Reading a minibinder's interface with ACP S-malonyltransferase

The starting design is a 65-residue minibinder that lays its second and third helices against ACP S-malonyltransferase from Planctomycetota. All structures and binding effects here are computed rather than measured, and may be mistaken.

Target sequence: MRAIMADNDVHGQMNVMVSLLDSEAWREIWLGLNLSVRTFADLCLSHDVSDAVLWQACQKEQIVLITANRNKDGVDSLEATILACNTLTSLPVLTLADPNQISLSRPYANRVVESMLQYLLYIDNYRGVGRLWLP

Starting binder: MERRREFEEEIRRLMPELEEVASDPEAFRYVVNQILAVLQTGDFDPEFKRRVLRFLLEMKRRREQ

Co-folded model of the target and the binder:
Amino acid sequence: MRAIMADNDVHGQMNVMVSLLDSEAWREIWLGLNLSVRTFADLCLSHDVSDAVLWQACQKEQIVLITANRNKDGVDSLEATILACNTLTSLPVLTLADPNQISLSRPYANRVVESMLQYLLYIDNYRGVGRLWLP
Amino acid sequence: MERRREFEEEIRRLMPELEEVASDPEAFRYVVNQILAVLQTGDFDPEFKRRVLRFLLEMKRRREQ
Repeated sequence: MRAIMADNDVHGQMNVMVSLLDSEAWREIWLGLNLSVRTFADLCLSHDVSDAVLWQACQKEQIVLITANRNKDGVDSLEATILACNTLTSLPVLTLADPNQISLSRPYANRVVESMLQYLLYIDNYRGVGRLWLP
Repeated sequence: MERRREFEEEIRRLMPELEEVASDPEAFRYVVNQILAVLQTGDFDPEFKRRVLRFLLEMKRRREQ
């Protein structure tokens, strides 16, 4: 695992989370993980790529994808891609349960960051599960 | 309240075990998995949980060096 990345639907939420990761509460833990934050541009991906392409690119680059996308319609959907392609070594997708609350409640956003850091710290224990929820 | 104390006491018991098994990869992983399972199941004081996460980070660093 090398990085985290925000899907298109949670760009604003990622900005809030990154601000909290730099806070006195979490900075030491975040820096200790030695992870980067990657973007679509860093992977040379169009923002229009299918969920299947995005998921596979993240797996290839060892990136944990953060999203609010629960779409299960169609063969290229994120849910369908996980069902078809997830292996025992695949990194999980971290899904925001309530992305709007991250923007509206600092205590809620803090709980999301705490939960994410717990997963990332020992991410190898969650390989193969497909999807985890934040918080 | 009583359930929170029980979960915190279990974590406090497991933390020195993790240090004792730092040189044994399988035992280390086993104790880490117990700590993570309790963290996911229980309701904790946020400051306590941050302290546990810092401890787990430090143990991970020691093993990797």

On the binder's second helix, Val32, Leu36 and Leu39 cover the target's Gln118 and Tyr122, while Asn33 hydrogen-bonds to the target's Asn125. On the third, Arg50, Leu53, Leu56 and Leu57 span a largely nonpolar target surface that includes Trp26, Gly32, Leu121 and Tyr122. The binder's Lys49 and Arg54 form salt bridges with the target's Glu114 and Glu28, respectively.

Each trial edits the parent, meaning the best binder so far, and is compared with it.

Q: Lys60 grazes the target's Leu121 and Tyr122. How does a Lys60 to Phe variant bind compared with the parent?

A: It is predicted to bind more weakly, with no reliable placement on the target. A rigid ring may fit this spot less easily than a flexible lysine. The parent stays.

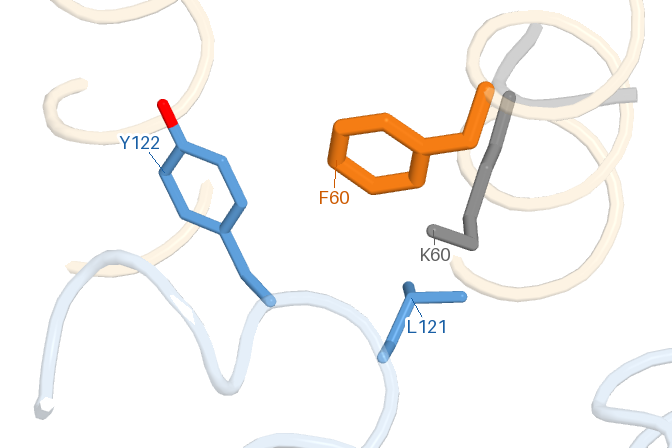
Lys60 to Phe near Leu121 and Tyr122, with the old side chain gray, the new one orange and target residues blue. These views use one predicted model apiece and draw its polar contacts as dashes; only those that persist from model to model count as bonds in the text.

Q: Gln40 brushes the target's Gln118, Tyr119 and Tyr126. Leu56 rests on the target's Leu121 and Tyr122, its backbone hydrogen-bonding to the latter. Could Gln40 to Tyr with Leu56 to Val weaken the interaction?

A: Yes, it likely weakens it greatly, and the binding position becomes uncertain. Valine is shorter and less suited to a helix, but the tyrosine may contribute too. Neither is kept.

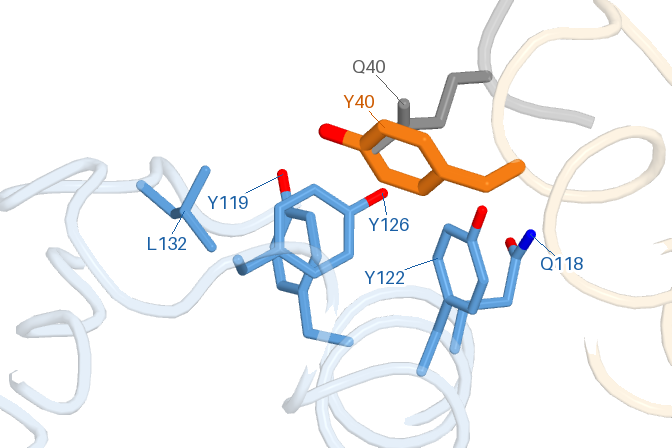
Gln40 to Tyr beside the target's Gln118, Tyr119, Tyr122 and Tyr126.

Q: Leu53 leans on the target's Gln118, and Lys60 skims its Leu121 and Tyr122. Would Leu53 to Asn with Lys60 to Ile hurt the binder's grip?

A: Yes, predicted binding falls sharply, without a dependable pose. Asparagine may be too polar for the middle of the interface, though its effect cannot be separated from isoleucine's. The parent stays.

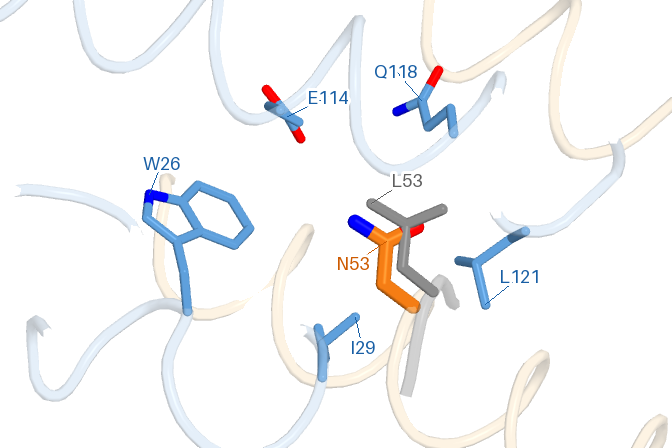
Leu53 to Asn among the target's Trp26, Ile29, Gln118 and Leu121.

Q: Leu56 covers the target's Leu121 and Tyr122, and Leu57 its Gly32 and Leu121. Does Leu56 to Met with Leu57 to Pro leave affinity intact?

A: No, predicted affinity drops steeply, and no clear pose emerges. Proline lacks the backbone NH that a helix needs, making it the likelier cause, but methionine is not tested alone. Both are discarded.

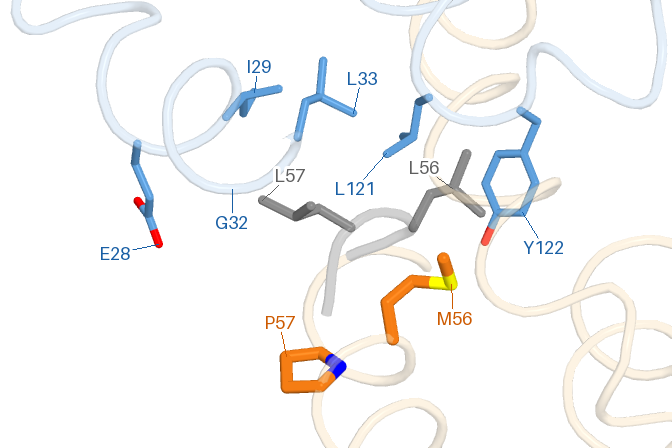
Leu56 to Met and Leu57 to Pro, laid onto the parent's pose near the target's Ile29, Gly32, Leu121 and Tyr122.

Q: Leu57 sits against the target's Gly32 and Leu121. How does a Leu57 to Glu variant compare with the parent?

A: It is predicted to bind far more weakly and cannot be placed reliably. Burying a charge against this nonpolar patch is probably costly. Leucine stays.

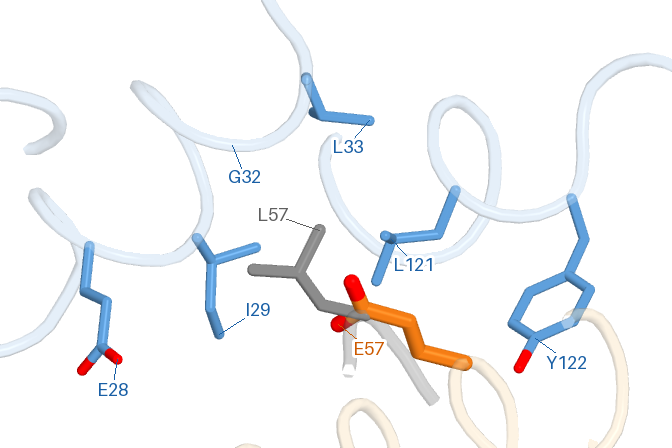
Leu57 to Glu near the target's Glu28, Ile29, Gly32 and Leu121.

Q: Leu56 lies against the target's Leu121 and Tyr122. Could Leu56 to Ala weaken the interaction?

A: Yes, it likely does, leaving the pose uncertain. Alanine suits helices well, so the probable cause is lost nonpolar contact. The edit is dropped.

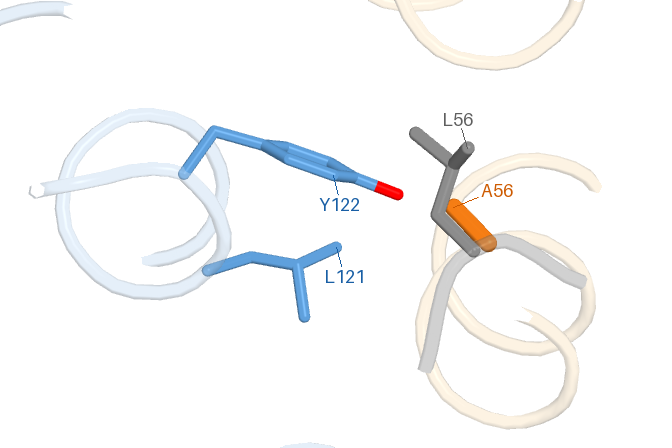
Leu56 to Ala beside the target's Leu121 and Tyr122.

Q: Gln40 makes only glancing contact with the target's Gln118, Tyr119 and Tyr126. Would Gln40 to Asn hurt the grip?

A: No, binding is expected to hold about steady. Asn40 hydrogen-bonds to the target's Gln118, but exchanging one neutral amide for another apparently changes little overall. The parent stays.

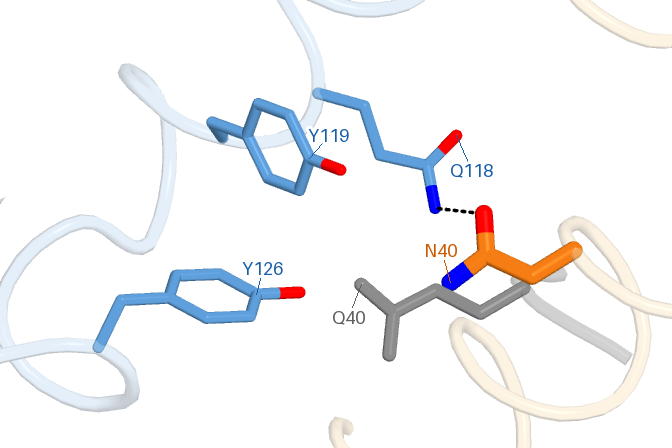
Gln40 to Asn near the target's Gln118, Tyr119 and Tyr126.

Q: Gln40 lightly meets the target around Tyr119, while Leu56 presses on its Leu121 and Tyr122. Does Gln40 to Ser with Leu56 to Ser leave affinity intact?

A: No, computed affinity drops heavily, with no trustworthy pose. As with alanine, a small residue at 56 probably leaves target surface uncovered, although Ser40 may add to the loss. Neither is kept.

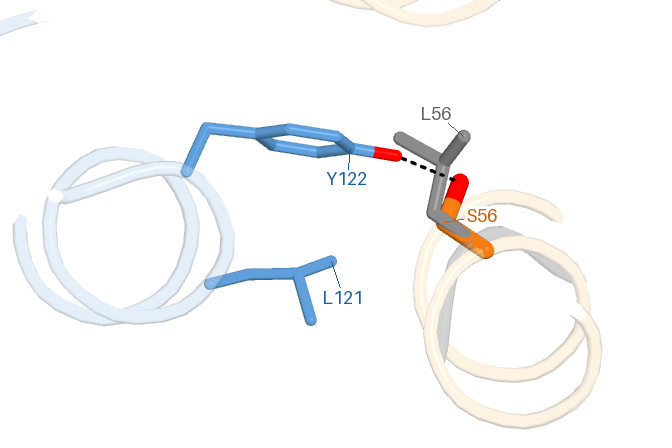
Leu56 to Ser beside the target's Leu121 and Tyr122.

Q: Arg29 grazes the target's Asn125, and Pro46 its Glu114. How does a variant with Arg29 to Lys and Pro46 to Ser bind compared with the parent?

A: It is predicted to bind more tightly. Lys29 settles against the target's Asn125, while Ser46 only brushes its Asn110 and Glu114. The binder's Phe28 gains contact with the target's Tyr122 as Leu36 loses it. A small shift in seating may explain the gain, which belongs to the pair. This becomes the parent.

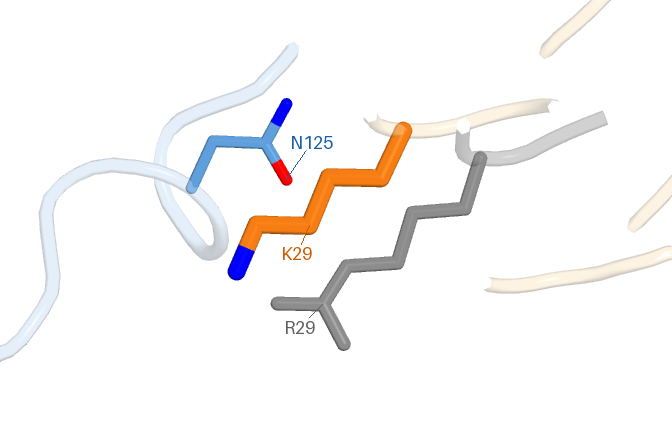
Arg29 to Lys beside the target's Asn125.

Q: In this parent, Leu53 contacts the target's Trp26, Ile29, Gln118 and Leu121. Lys60 lies on the target's Leu121 and Tyr122, with a backbone hydrogen bond to Tyr122. Could Leu53 to Gln with Lys60 to Tyr weaken the interaction?

A: Yes, it likely weakens it severely, and the pose is unresolved. A polar group in a mostly nonpolar pocket and another ring at 60 are both plausible causes. The parent stays.

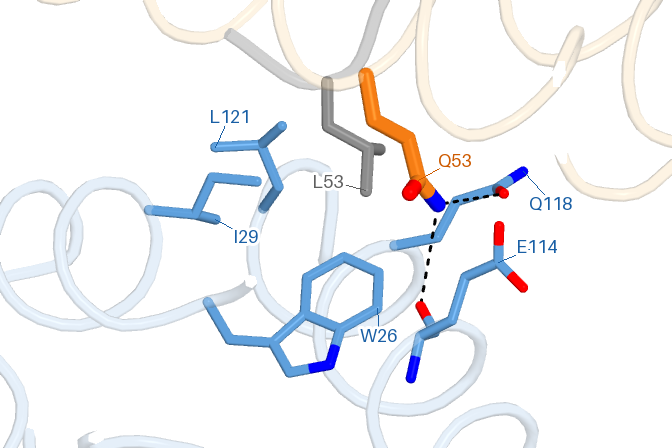
Leu53 to Gln among the target's Trp26, Ile29, Gln118 and Leu121.

Q: Leu57 still covers the target's Gly32 and Leu121. Would Leu57 to Ala hurt the grip?

A: Yes, it is predicted to weaken binding. Ala57 touches the target's Ile29 and Leu121. The binder's Leu36 regains the target's Tyr122, but Phe28 loses that ring, Leu56 loses the target's Leu121, and the salt bridge from Arg54 to the target's Glu28 disappears. Leucine's bulk seems to help seat its neighbors, and it is retained.

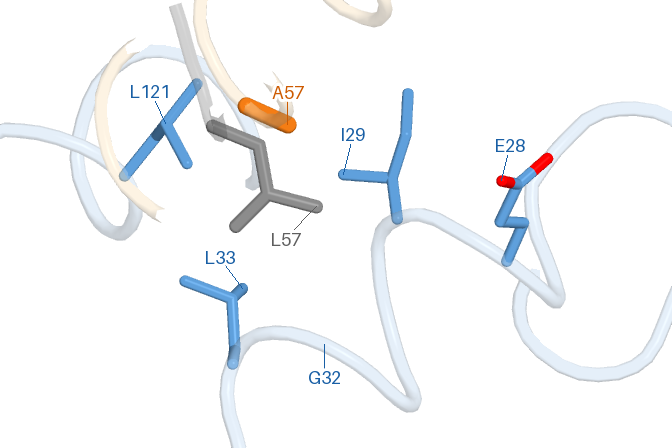
Leu57 to Ala near the target's Ile29, Gly32 and Leu121.

Q: Glu10, on the first helix, has no lasting target contact, and Gln40 now hydrogen-bonds to the target's Tyr119. Does Glu10 to Arg with Gln40 to Arg leave affinity intact?

A: Predicted affinity actually increases. Arg40 lies along the target's Tyr119 and hydrogen-bonds to it, Ser115 and Gln118, as suits a long side chain tipped with hydrogen-bond donors. Arg10 makes no steady contact, so Arg40 is the likelier contributor, though it is not isolated. Both carry forward.

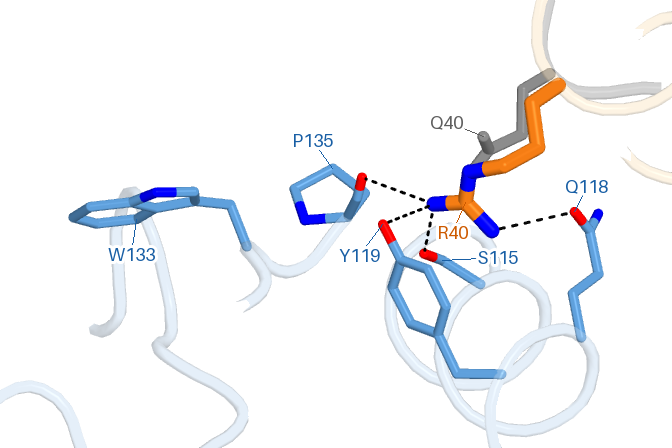
Gln40 to Arg beside the target's Ser115, Gln118, Tyr119 and Pro135.

Q: Asn33 hydrogen-bonds to the target's Asn125, and Lys60 rests on its Leu121 and Tyr122. How does a variant with Asn33 to Met and Lys60 to Ile compare with the parent?

A: It is predicted to bind far more weakly. Met33 touches the target's Asn125 and Tyr126 without the hydrogen bond. Ile60 keeps lysine's neighbors, but the backbone bonds from binder positions 56 and 60 to the target's Tyr122 vanish. On that ring, the binder's Lys29 replaces Phe28, and on the target's Gln118, Leu36 replaces Leu39. Added nonpolar contact apparently cannot repay the lost bonds. Both edits are dropped.

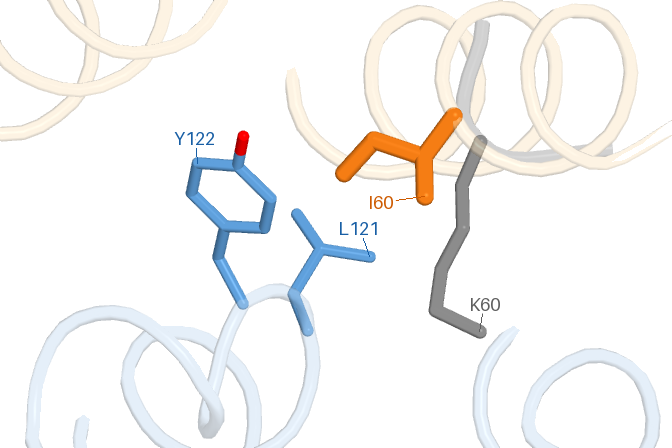
Lys60 to Ile beside the target's Leu121 and Tyr122.

Q: Lys49 forms a salt bridge with the target's Glu114, and Leu53 sits among its Trp26, Ile29, Gln118 and Leu121. Could Lys49 to Phe with Leu53 to Phe weaken the interaction?

A: Yes, a large loss is predicted, with no credible pose. Phe49 cannot make the salt bridge and Phe53 may crowd the pocket, so either could be responsible. The parent stays.

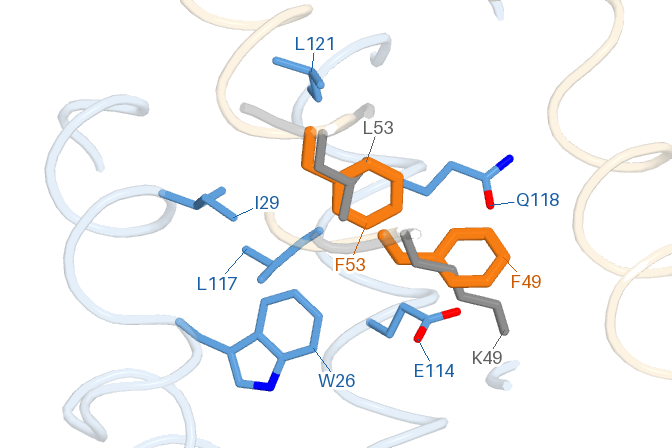
Lys49 to Phe and Leu53 to Phe near the target's Trp26, Ile29, Glu114 and Leu121.

Q: Phe28 rests against the target's Tyr122. Would Phe28 to Leu hurt the grip?

A: Yes, it is expected to weaken binding greatly. Leu28 holds no steady target contact, and the binder's Lys60 loses its backbone hydrogen bond to Tyr122. The larger aromatic side chain probably helps hold this end of the interface together. Phenylalanine stays.

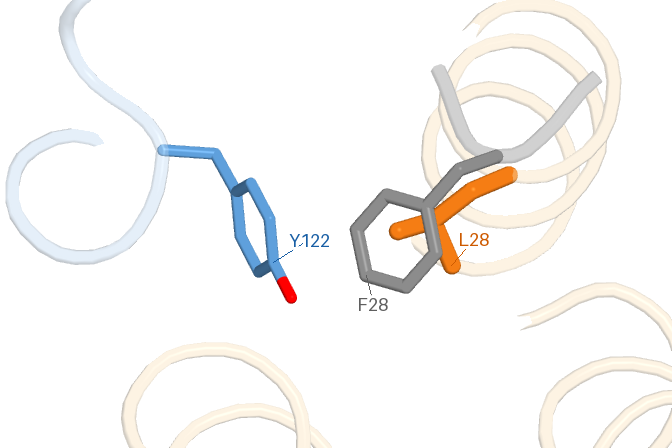
Phe28 to Leu near the target's Tyr122.

Q: Leu53 occupies the pocket formed by the target's Trp26, Ile29, Gln118 and Leu121. Does Leu53 to Met leave affinity intact?

A: Computed affinity in fact rises. Met53 keeps those contacts and also reaches the target's Leu117. Its long, flexible, nonpolar chain probably fills the pocket better, without an amide's polarity or a ring's width. This becomes the parent.

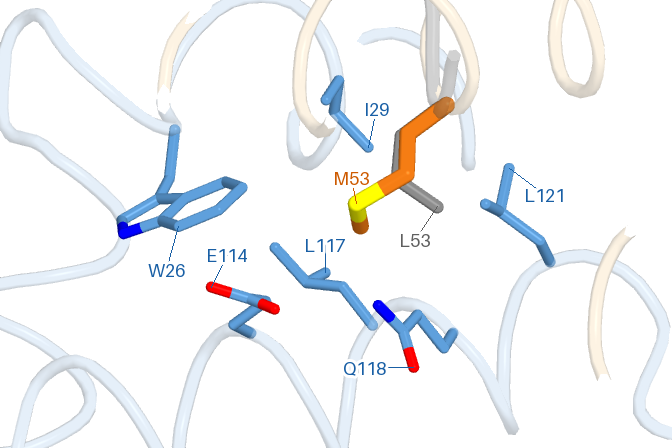
Leu53 to Met among the target's Trp26, Ile29, Leu117, Gln118 and Leu121.

Q: Arg40 hydrogen-bonds to the target's Ser115, Gln118, Tyr119 and now the backbone of Pro135, while Arg61 has no steady target contact. How does a variant with Arg40 to Gln and Arg61 to Tyr compare with the parent?

A: It is predicted to bind more weakly. Gln40 merely brushes the target's Ser115, Gln118 and Tyr119. Tyr61 touches the target's Gly32 and hydrogen-bonds to its backbone, and the binder's Leu36 gains the target's Tyr126. These additions seem not to offset the lost arginine network. The parent stays.

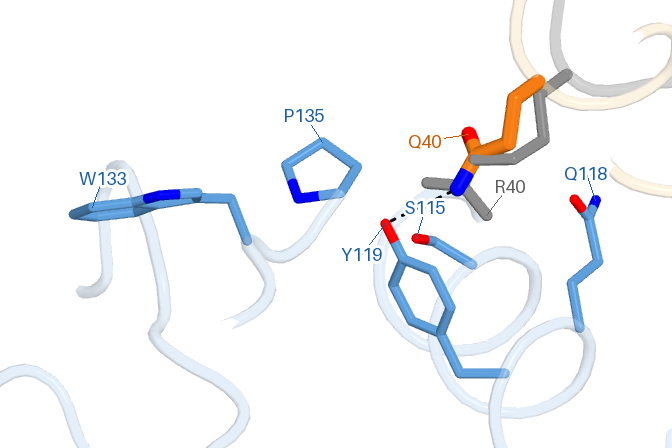
Arg40 to Gln near the target's Ser115, Gln118, Tyr119 and Pro135.

The best design overall carries Glu10 to Arg, Arg29 to Lys, Gln40 to Arg, Pro46 to Ser and Leu53 to Met. It is predicted to bind far better than the start, with a confidently modelled interface.

Final binder: MERRREFEERIRRLMPELEEVASDPEAFKYVVNQILAVLRTGDFDSEFKRRVMRFLLEMKRRREQ

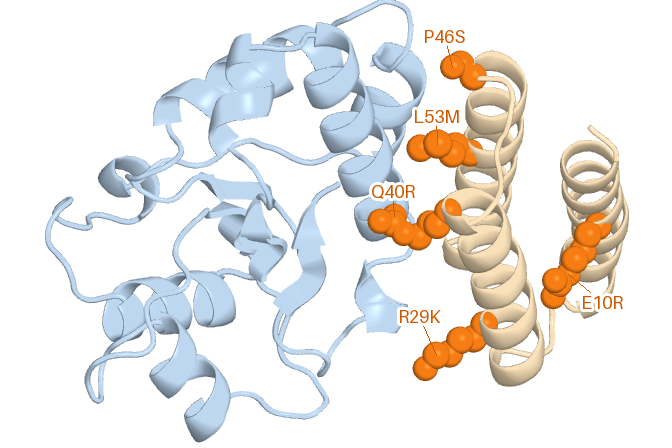
The final complex, with the target pale blue, the binder pale orange and side chains that differ from the start as orange spheres.

The predictions favor a well-filled nonpolar center. Binder position 53 does best with methionine, reaching among the target's Trp26, Ile29, Leu117 and Leu121. Leucines suit 56 and 57, over the target's Tyr122, Leu121 and Gly32. The target's Tyr122 also gathers the binder's Phe28, Val32 and Lys60, with a preference for an aromatic ring at 28 and flexible lysine at 60.

Around that center, the favored binder offers matched polar groups: Arg40 for the target's Ser115, Gln118, Tyr119 and Pro135, Lys49 for its Glu114, and Asn33 and Lys29 for its Asn125. The evidence for these comes from paired edits, so it is less direct.

The predictions argue against shrinking binder positions 28, 56 or 57, putting a negative charge at 57, or placing phenylalanine at 60. Paired edits also caution against amides or a ring at 53, proline at 57, and trading hydrogen bonds or a salt bridge for nonpolar bulk.